The target was DNA-3-methyladenine glycosylase II from Ferrimicrobium.

Target sequence: MADFYRNYGLPRLYRDSFDPGRSGGHTEQDAFGFLVETLVYQQLSGSSARAILERLDAATGLRAETVAVLTPEELRRIGLSGPKIKTLDRLCRSVSAAQLSQLASLDDASVRAFIEGLYGFGSWSADMFLMFHLQRFDIWPVGDLAMRRSVQRHLSGSVPLLLPELIEHGEQYRPFRSLAAWYFWADDHAQA

Starting minibinder sequence: MSSDVLDELEELAPDNPAEVPKVALLLLQDPDLSDEDREKIEDFVEKFYRSNIGEAKRLAFENR

Here is the predicted structure of the unmutated complex.
């Protein structure tokens, strides 16, 4: 393993013996489709969000050019809320394929700044994009309620977990905080 | 680790994939871990995360 990936970002990690199945290719969506998915999941139960996403995908393939031509009435029929319809319209107007394709070569902070600069996208959406679309290994998603619940449970006997304490707790998992988050999500799911 | 540092991780991976991150993080915290063994664990973990990213994403999104 080259030392480059320890040098503040993901240098070229790809080698000829490298796993070809990273994230399953485009069967898992391109960057635009991933942003649409995170938008749909904002503040909804997983089952409700999945139903909406399936309808939107069936209508558009989650491609920017096909999403952009749907009317607000069609999007409401699919199940999107008014605020999400506005966010989706802004997304279609504010990003290009060229911008999105360049994100993989940026460090985590630069990607986060870009995603959080998009209308209606916040830290949770940026963390999901980094962790699952870009497969970054050191993301600590402090805005995720399920992860917070699990971390708090592991610190049982403490006062309620404050945000600074959650941030500090994550430091021990560097440089693989995404793995720690996965463990805590699995733990939270098992307790539900 | 005396024999193969990956043995415990490879044993967990098929049936207990969510435990792999916990064990890997514990191994990486060992102050006596050689640079070679650290590299092996890190390479395994990166491949394992990539191969299981769909499961990790499902857990993250379904607990909302």
């Amino acid at each position: 393993m080259a030392d480059f990936y320890r040098n503040y970002g993901l240098p070229r990690l790809y080698r000829d013996s490298f796993d070809p199945g990273r994230s399953g290719g485009h069967t898992e969506q391109d960057a635009f489709g991933f942003l649409v998915e995170t938008l749909v999941y904002q503040q909804l139960s997983g089952s409700s969000a999945r139903a909406i996403l399936e309808r939107l995908d069936a209508a558009t393939g989650l491609r920017a050019e096909t999403v952009a031509v749907l009317t607000p009435e069609e999007l409401r029929r699919i199940g999107l809320s008014g605020p999400k319809i506005k966010t989706l319209d802004r997304l279609c107007r504010s990003v290009s394929a060229a911008q999105l394709s360049q994100l993989a070569s940026l460090d985590d902070a630069s990607v986060r700044a870009f995603i959080e600069g998009l209308y209606g996208f916040g830290s949770w959406s940026a963390d999901m994009f980094l962790m699952f679309h870009l497969q970054r290994f050191d993301i600590w998603p402090v805005g995720d309620l399920a992860m917070r619940r699990s971390v708090q449970r592991h610190l049982s006997g403490s006062v309620p977990l404050l945000l600074p304490e959650l941030i500090e707790h994550g430091e021990q998992y560097r440089p693989f905080r995404s793995l720690a988050a996965w463990y805590f999500w699995a733990d939270d799911h098992a307790q539900a | 680790m005396s024999s193969d540092v990956l043995d415990e991780l490879e044993e967990l991976a098929p049936d207990n994939p969510a435990e792999v991150p916990k064990v890997a993080l514990l191994l990486l915290q060992d102050p006596d871990l050689s640079d070679e063994d650290r590299e092996k664990i890190e390479d395994f973990v990166e491949k394992f995360y990539r191969s299981n990213i769909g499961e990790a994403k499902r857990l993250a999104f379904e607990n909302r």

All structures and binding effects described here were computed rather than measured.

## Variant 1: E46N

The effect of E46N was predicted to be unfavorable for binding. In binder helix 3, E46 had packed against target F137 and F176, whereas asparagine reached only F137 and the binder shifted. The shorter side chain may have been less able to span the two rings. The starting sequence remained the working design.

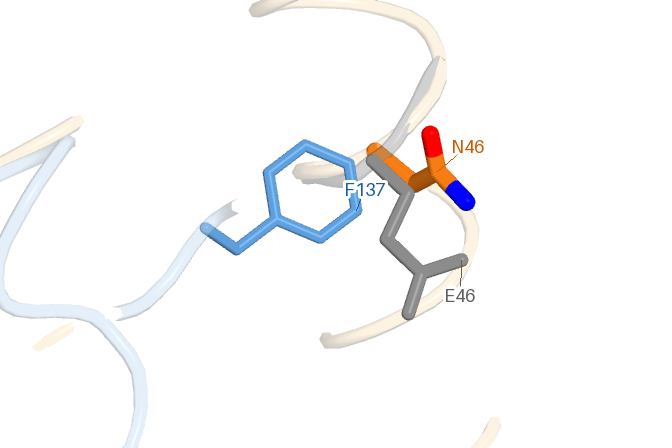
E46N beside target F137, with the old side chain in gray, the new one in orange and target residues in blue. The close-ups each come from a single predicted structure, whose polar contacts are dashed; the text goes by what most predictions agree on, which may be fewer bonds.

## Variant 2: A56I

In the modelled complex, the A56I variant bound more favorably than the working design. The helix 3 alanine had touched target F132 and W182; isoleucine kept both and added W185 as the pose adjusted. Its branched, nonpolar shape probably suited the space among these aromatic rings. A56I was carried forward.

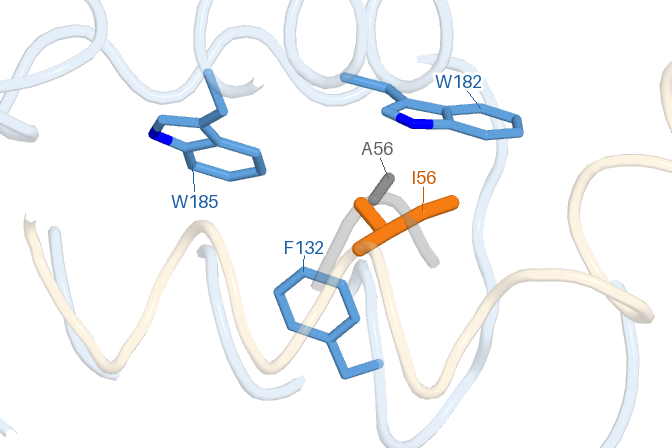
A56I among target F132, W182 and W185.

## Variant 3: L59Y

The L59Y variant showed poorer predicted binding and was set aside. Late in helix 3, leucine had rested on target W185, A186 and H189. Tyrosine added W182, but binder L26 lost target Y5, and binder Q29 lost its hydrogen bond to the backbone of target Q172. Accommodating the ring may have cost more elsewhere than it gained locally.

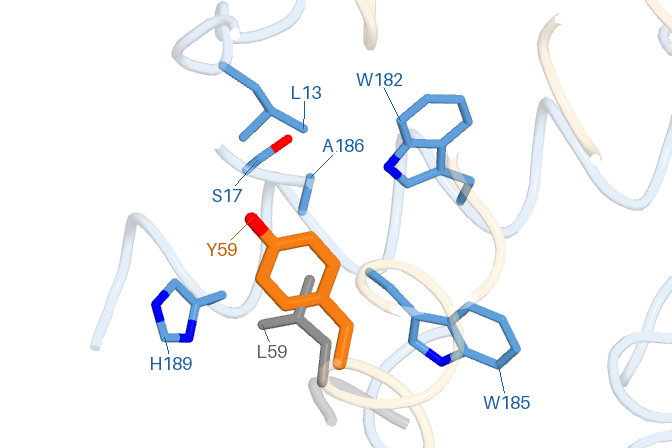
L59Y with target W182, W185, A186 and H189.

## Variant 4: V23A, E42M, Y49F, I56M

The variant combining V23A, E42M, Y49F and I56M was dropped, as it was predicted to bind worse. In helix 3, phenylalanine lacked the hydroxyl through which Y49 had bonded to the backbone of target M131. Binder M56 traded target W185 for S178, while M42 gave up a salt bridge to target R15 and gained packing on Y14. Position 23 made no lasting contact. The lost polar interactions were plausible costs, but no substitution was tested alone.

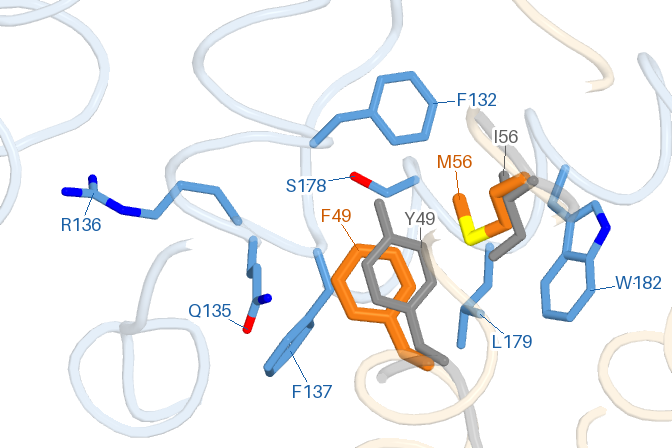
Y49F and I56M near target F132, F137, S178, L179 and W182.

## Variant 5: V23F, E46D, F61Y, E62D

For V23F, E46D, F61Y and E62D together, the computed consequence was a loss in binding, so none was kept. In helix 3, D46 lost a salt bridge to target R22. Binder D62 kept its bridge to target R50 but lost Y41 and G46, suggesting that the aspartates were too short. Binder Y61 gained a hydrogen bond to target T38 but left E37 and W124, and binder F23 found no steady partner. The individual effects could not be separated.

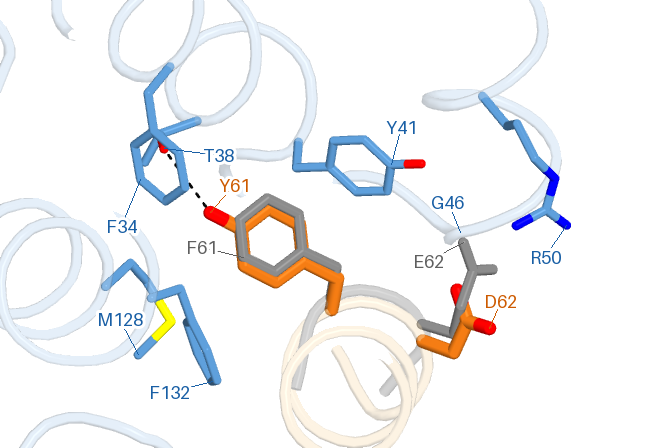
F61Y and E62D with target T38, Y41, G46, R50 and M128.

## Variant 6: P21A

P21A led to a gain in predicted affinity and joined the working design. At this helix 2 position, proline and alanine both packed on target L179 and W182, so local contacts did not explain the gain. Alanine may have relaxed the helix. In the shifted pose, binder P17 and A18 reached target W182, although contacts with target Y173 and Y5 were lost.

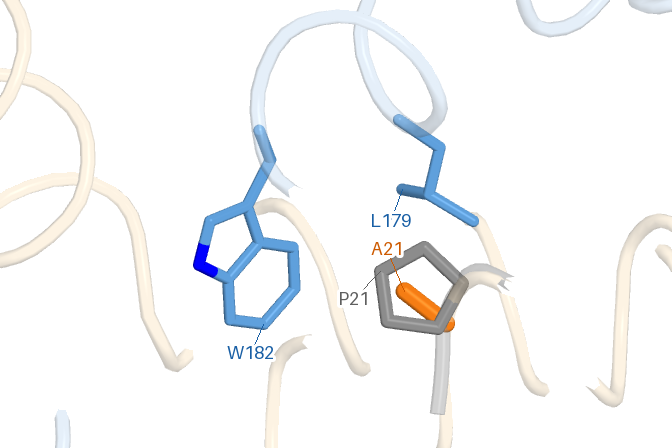
P21A against target L179 and W182.

## Variant 7: F61M

The predicted effect of F61M was neutral, and F61 stayed. Near the end of helix 3, methionine preserved packing on target E37, T38, Y41 and M128 while exchanging F132 for W124. A flexible hydrophobic chain could apparently stand in for the ring.

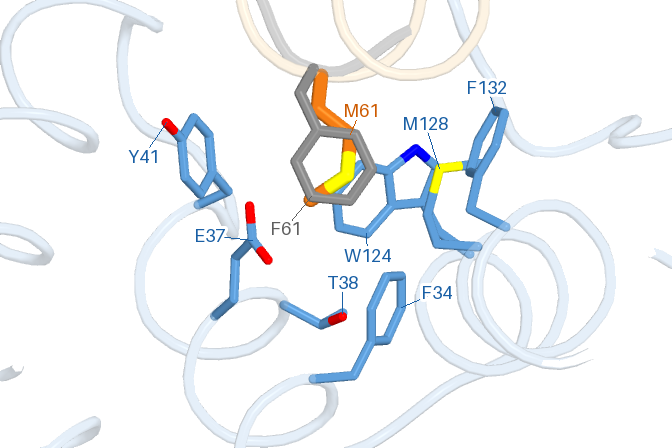
F61M among target E37, T38, Y41, W124, M128 and F132.

## Variant 8: E11D, D15G, L59N, F61E

With E11D, D15G, L59N and F61E, the modelled variant bound far less favorably than the working design and was discarded. The helix 1 positions, 11 and 15, had no steady target contacts. Binder N59 only grazed the surface where leucine had packed. Binder E61 retained packing only on target Y41 and brought its negative charge close to target E37. Lost hydrophobic packing and charge repulsion probably both contributed.

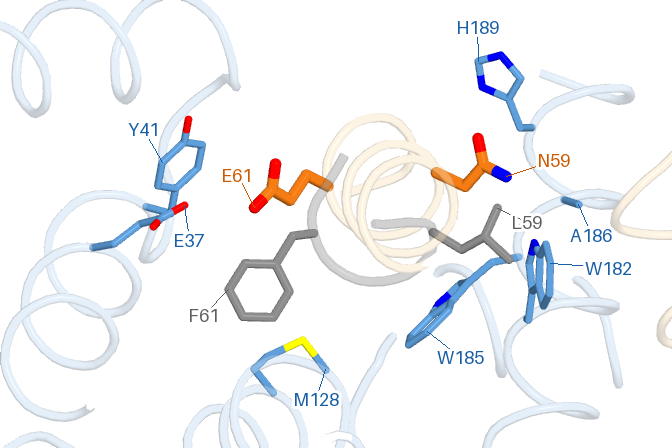
F61E and L59N with target E37, Y41, W185, A186 and H189.

## Variant 9: E11F, A18I, Y49V, S51Y

The variant carrying E11F, A18I, Y49V and S51Y showed poorer computed binding and was not kept. Binder V49 still touched target F137 and L179 but lost Q135, S178 and the M131 backbone hydrogen bond. Binder I18 added target A186, Y51 moved from target L10 to F18 and G24, and F11 had no stable partner. As in variant 4, removing Y49 was a plausible but unisolated cause.

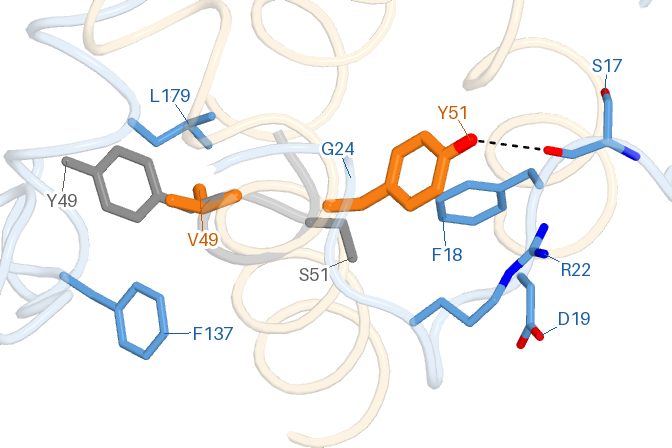
Y49V and S51Y near target F18, G24, F137 and L179.

## Variant 10: S51E

S51E brought no clear gain or loss in predicted binding, so serine stayed. This helix 3 position switched from target L10 to F18, while binder L59 lost target W185. The site seemed to tolerate a longer, charged side chain without benefiting from it.

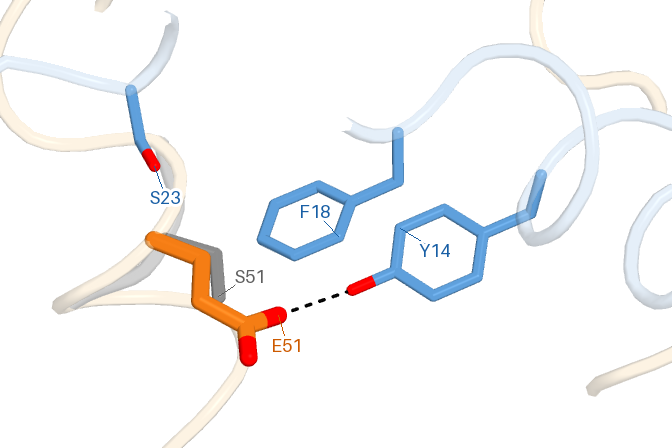
S51E beside target Y14, F18 and S23.

## Variant 11: D15Y, N16D, A18P, E19R

Together, D15Y, N16D, A18P and E19R produced a gain in modelled binding, and all were carried forward. Near the start of helix 2, where proline is generally well tolerated, P18 kept target W182 and exchanged Y183 for A186. Binder D16 brushed target Y5, R19 brushed target F4 and Y183, and Y15 made no lasting contact. Farther away, binder R64 gained a hydrogen bond to the backbone of target Y41. The benefit may have come from reseating the binder, with no single substitution identifiable as the cause.

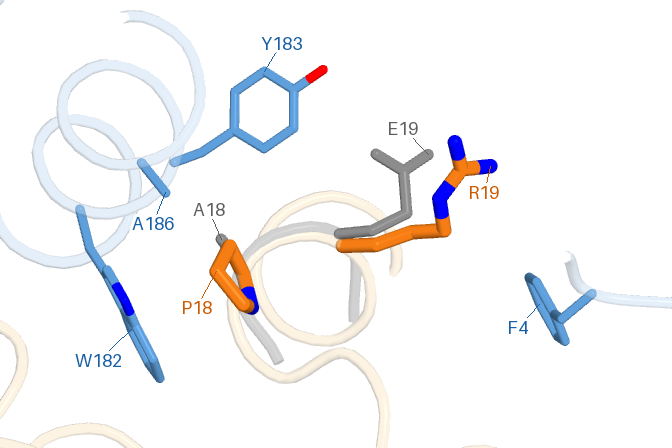
A18P and E19R with target F4, W182, Y183 and A186.

## Variant 12: F61M

On the updated working design, F61M left predicted affinity about level and was not adopted. Methionine again exchanged target F132 for W124, while binder N63 and R64 lost hydrogen bonds to target H189 and Y41, respectively. The repeat supported the idea that either hydrophobic side chain could serve here.

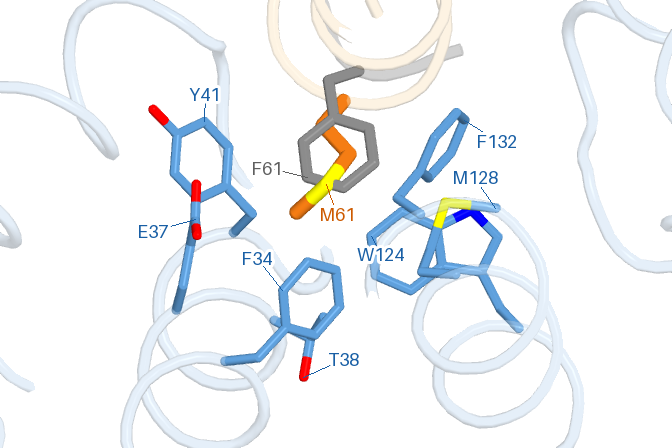
F61M surrounded by target E37, T38, Y41, W124, M128 and F132.

## Variant 13: A13K, P14E, E42K, E55G

The combined effect of A13K, P14E, E42K and E55G was computed to be neutral, leaving the working design unchanged. Positions 13 and 14 in helix 1 had no steady target partners. Binder K42 packed on target F176 as glutamate had, perhaps because either side chain offered a short hydrocarbon stretch. Binder G55 gained a backbone hydrogen bond with target P20, without evident net benefit.

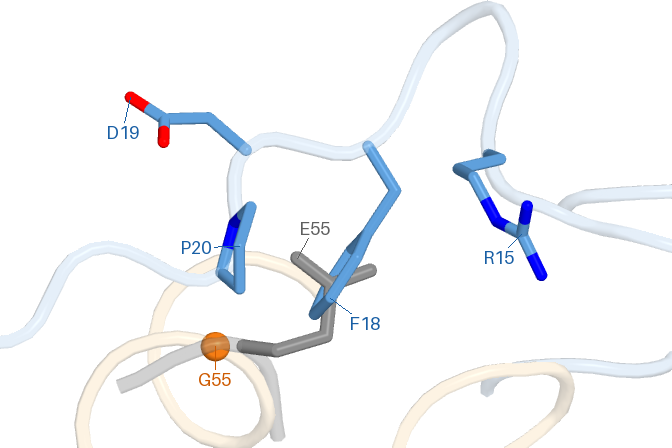
E55G near target R15, F18, D19 and P20.

## Variant 14: L28Q

In the predicted complex, the L28Q variant bound less favorably than the working design, so leucine stayed. This helix 2 residue had packed on target F176, whereas glutamine only skimmed R174, P175 and F176. A polar amide was probably a poorer partner for the ring, and new contacts elsewhere with target Y5 and Y8 did not compensate.

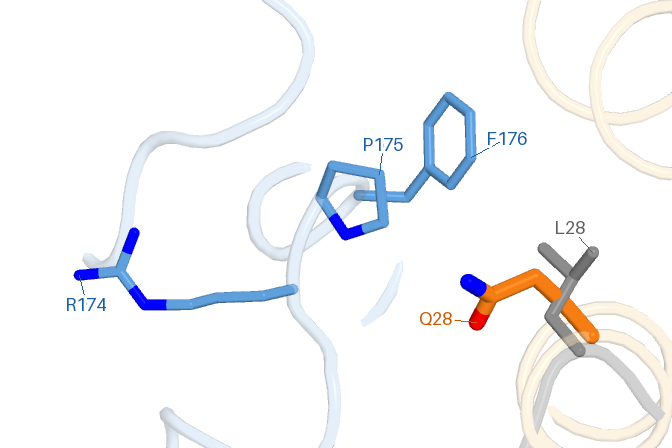
L28Q beside target R174, P175 and F176.

## Variant 15: I56L

The I56L variant showed weaker predicted binding and was dropped. Both isomers packed on target F132, W182 and W185, so the partners alone did not explain the difference. Elsewhere, binder R19 and K22 gained contacts, but A21 lost target W182 and R64 lost its bond to target Y41. The position of the side chain's branch may have mattered to the fit.

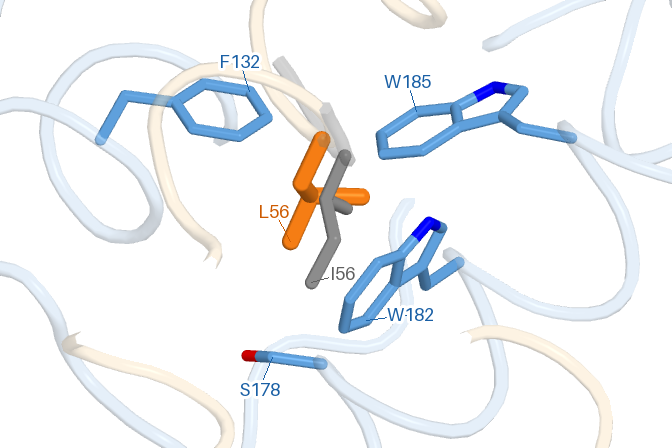
I56L among target F132, S178, W182 and W185.

## The final design and what the target favored

The best design came from variant 11 and carried D15Y, N16D, A18P, E19R, P21A and A56I. It was predicted to bind far better than the start, with a confidently modelled interface.

Final sequence: MSSDVLDELEELAPYDPPRVAKVALLLLQDPDLSDEDREKIEDFVEKFYRSNIGEIKRLAFENR

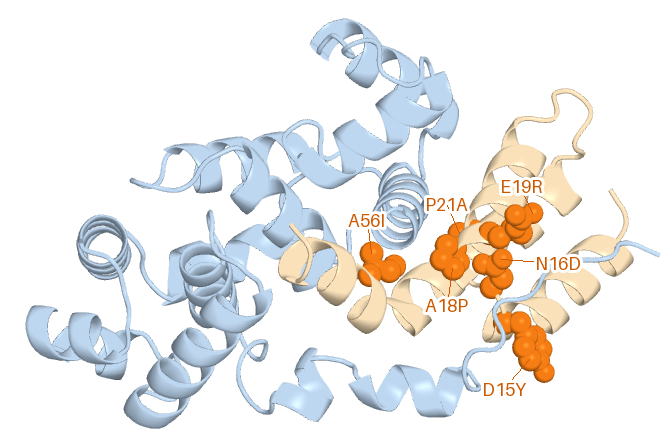
The final complex, with the target in pale blue, the binder in pale orange and side chains that differ from the start as orange spheres.

The predictions favored nonpolar side chains fitted to the target's aromatic surface. On binder helix 2, this meant alanine at 21 against target L179 and W182, and leucines at 25 and 28 against target F176. On helix 3, it meant isoleucine at 56 among target F132, W182 and W185, leucine at 59, and phenylalanine or methionine at 61. The favored designs also retained binder Y49, bonded to the target M131 backbone, and glutamates at 46 and 62.

Tested alone, E46N, L28Q, L59Y and I56L were disfavored, cautioning against shorter reach, added polarity, extra bulk and altered branching at those respective sites. Less directly, the combined variants argued against removing Y49 or making positions 59 and 61 polar, especially with a negative charge beside target E37.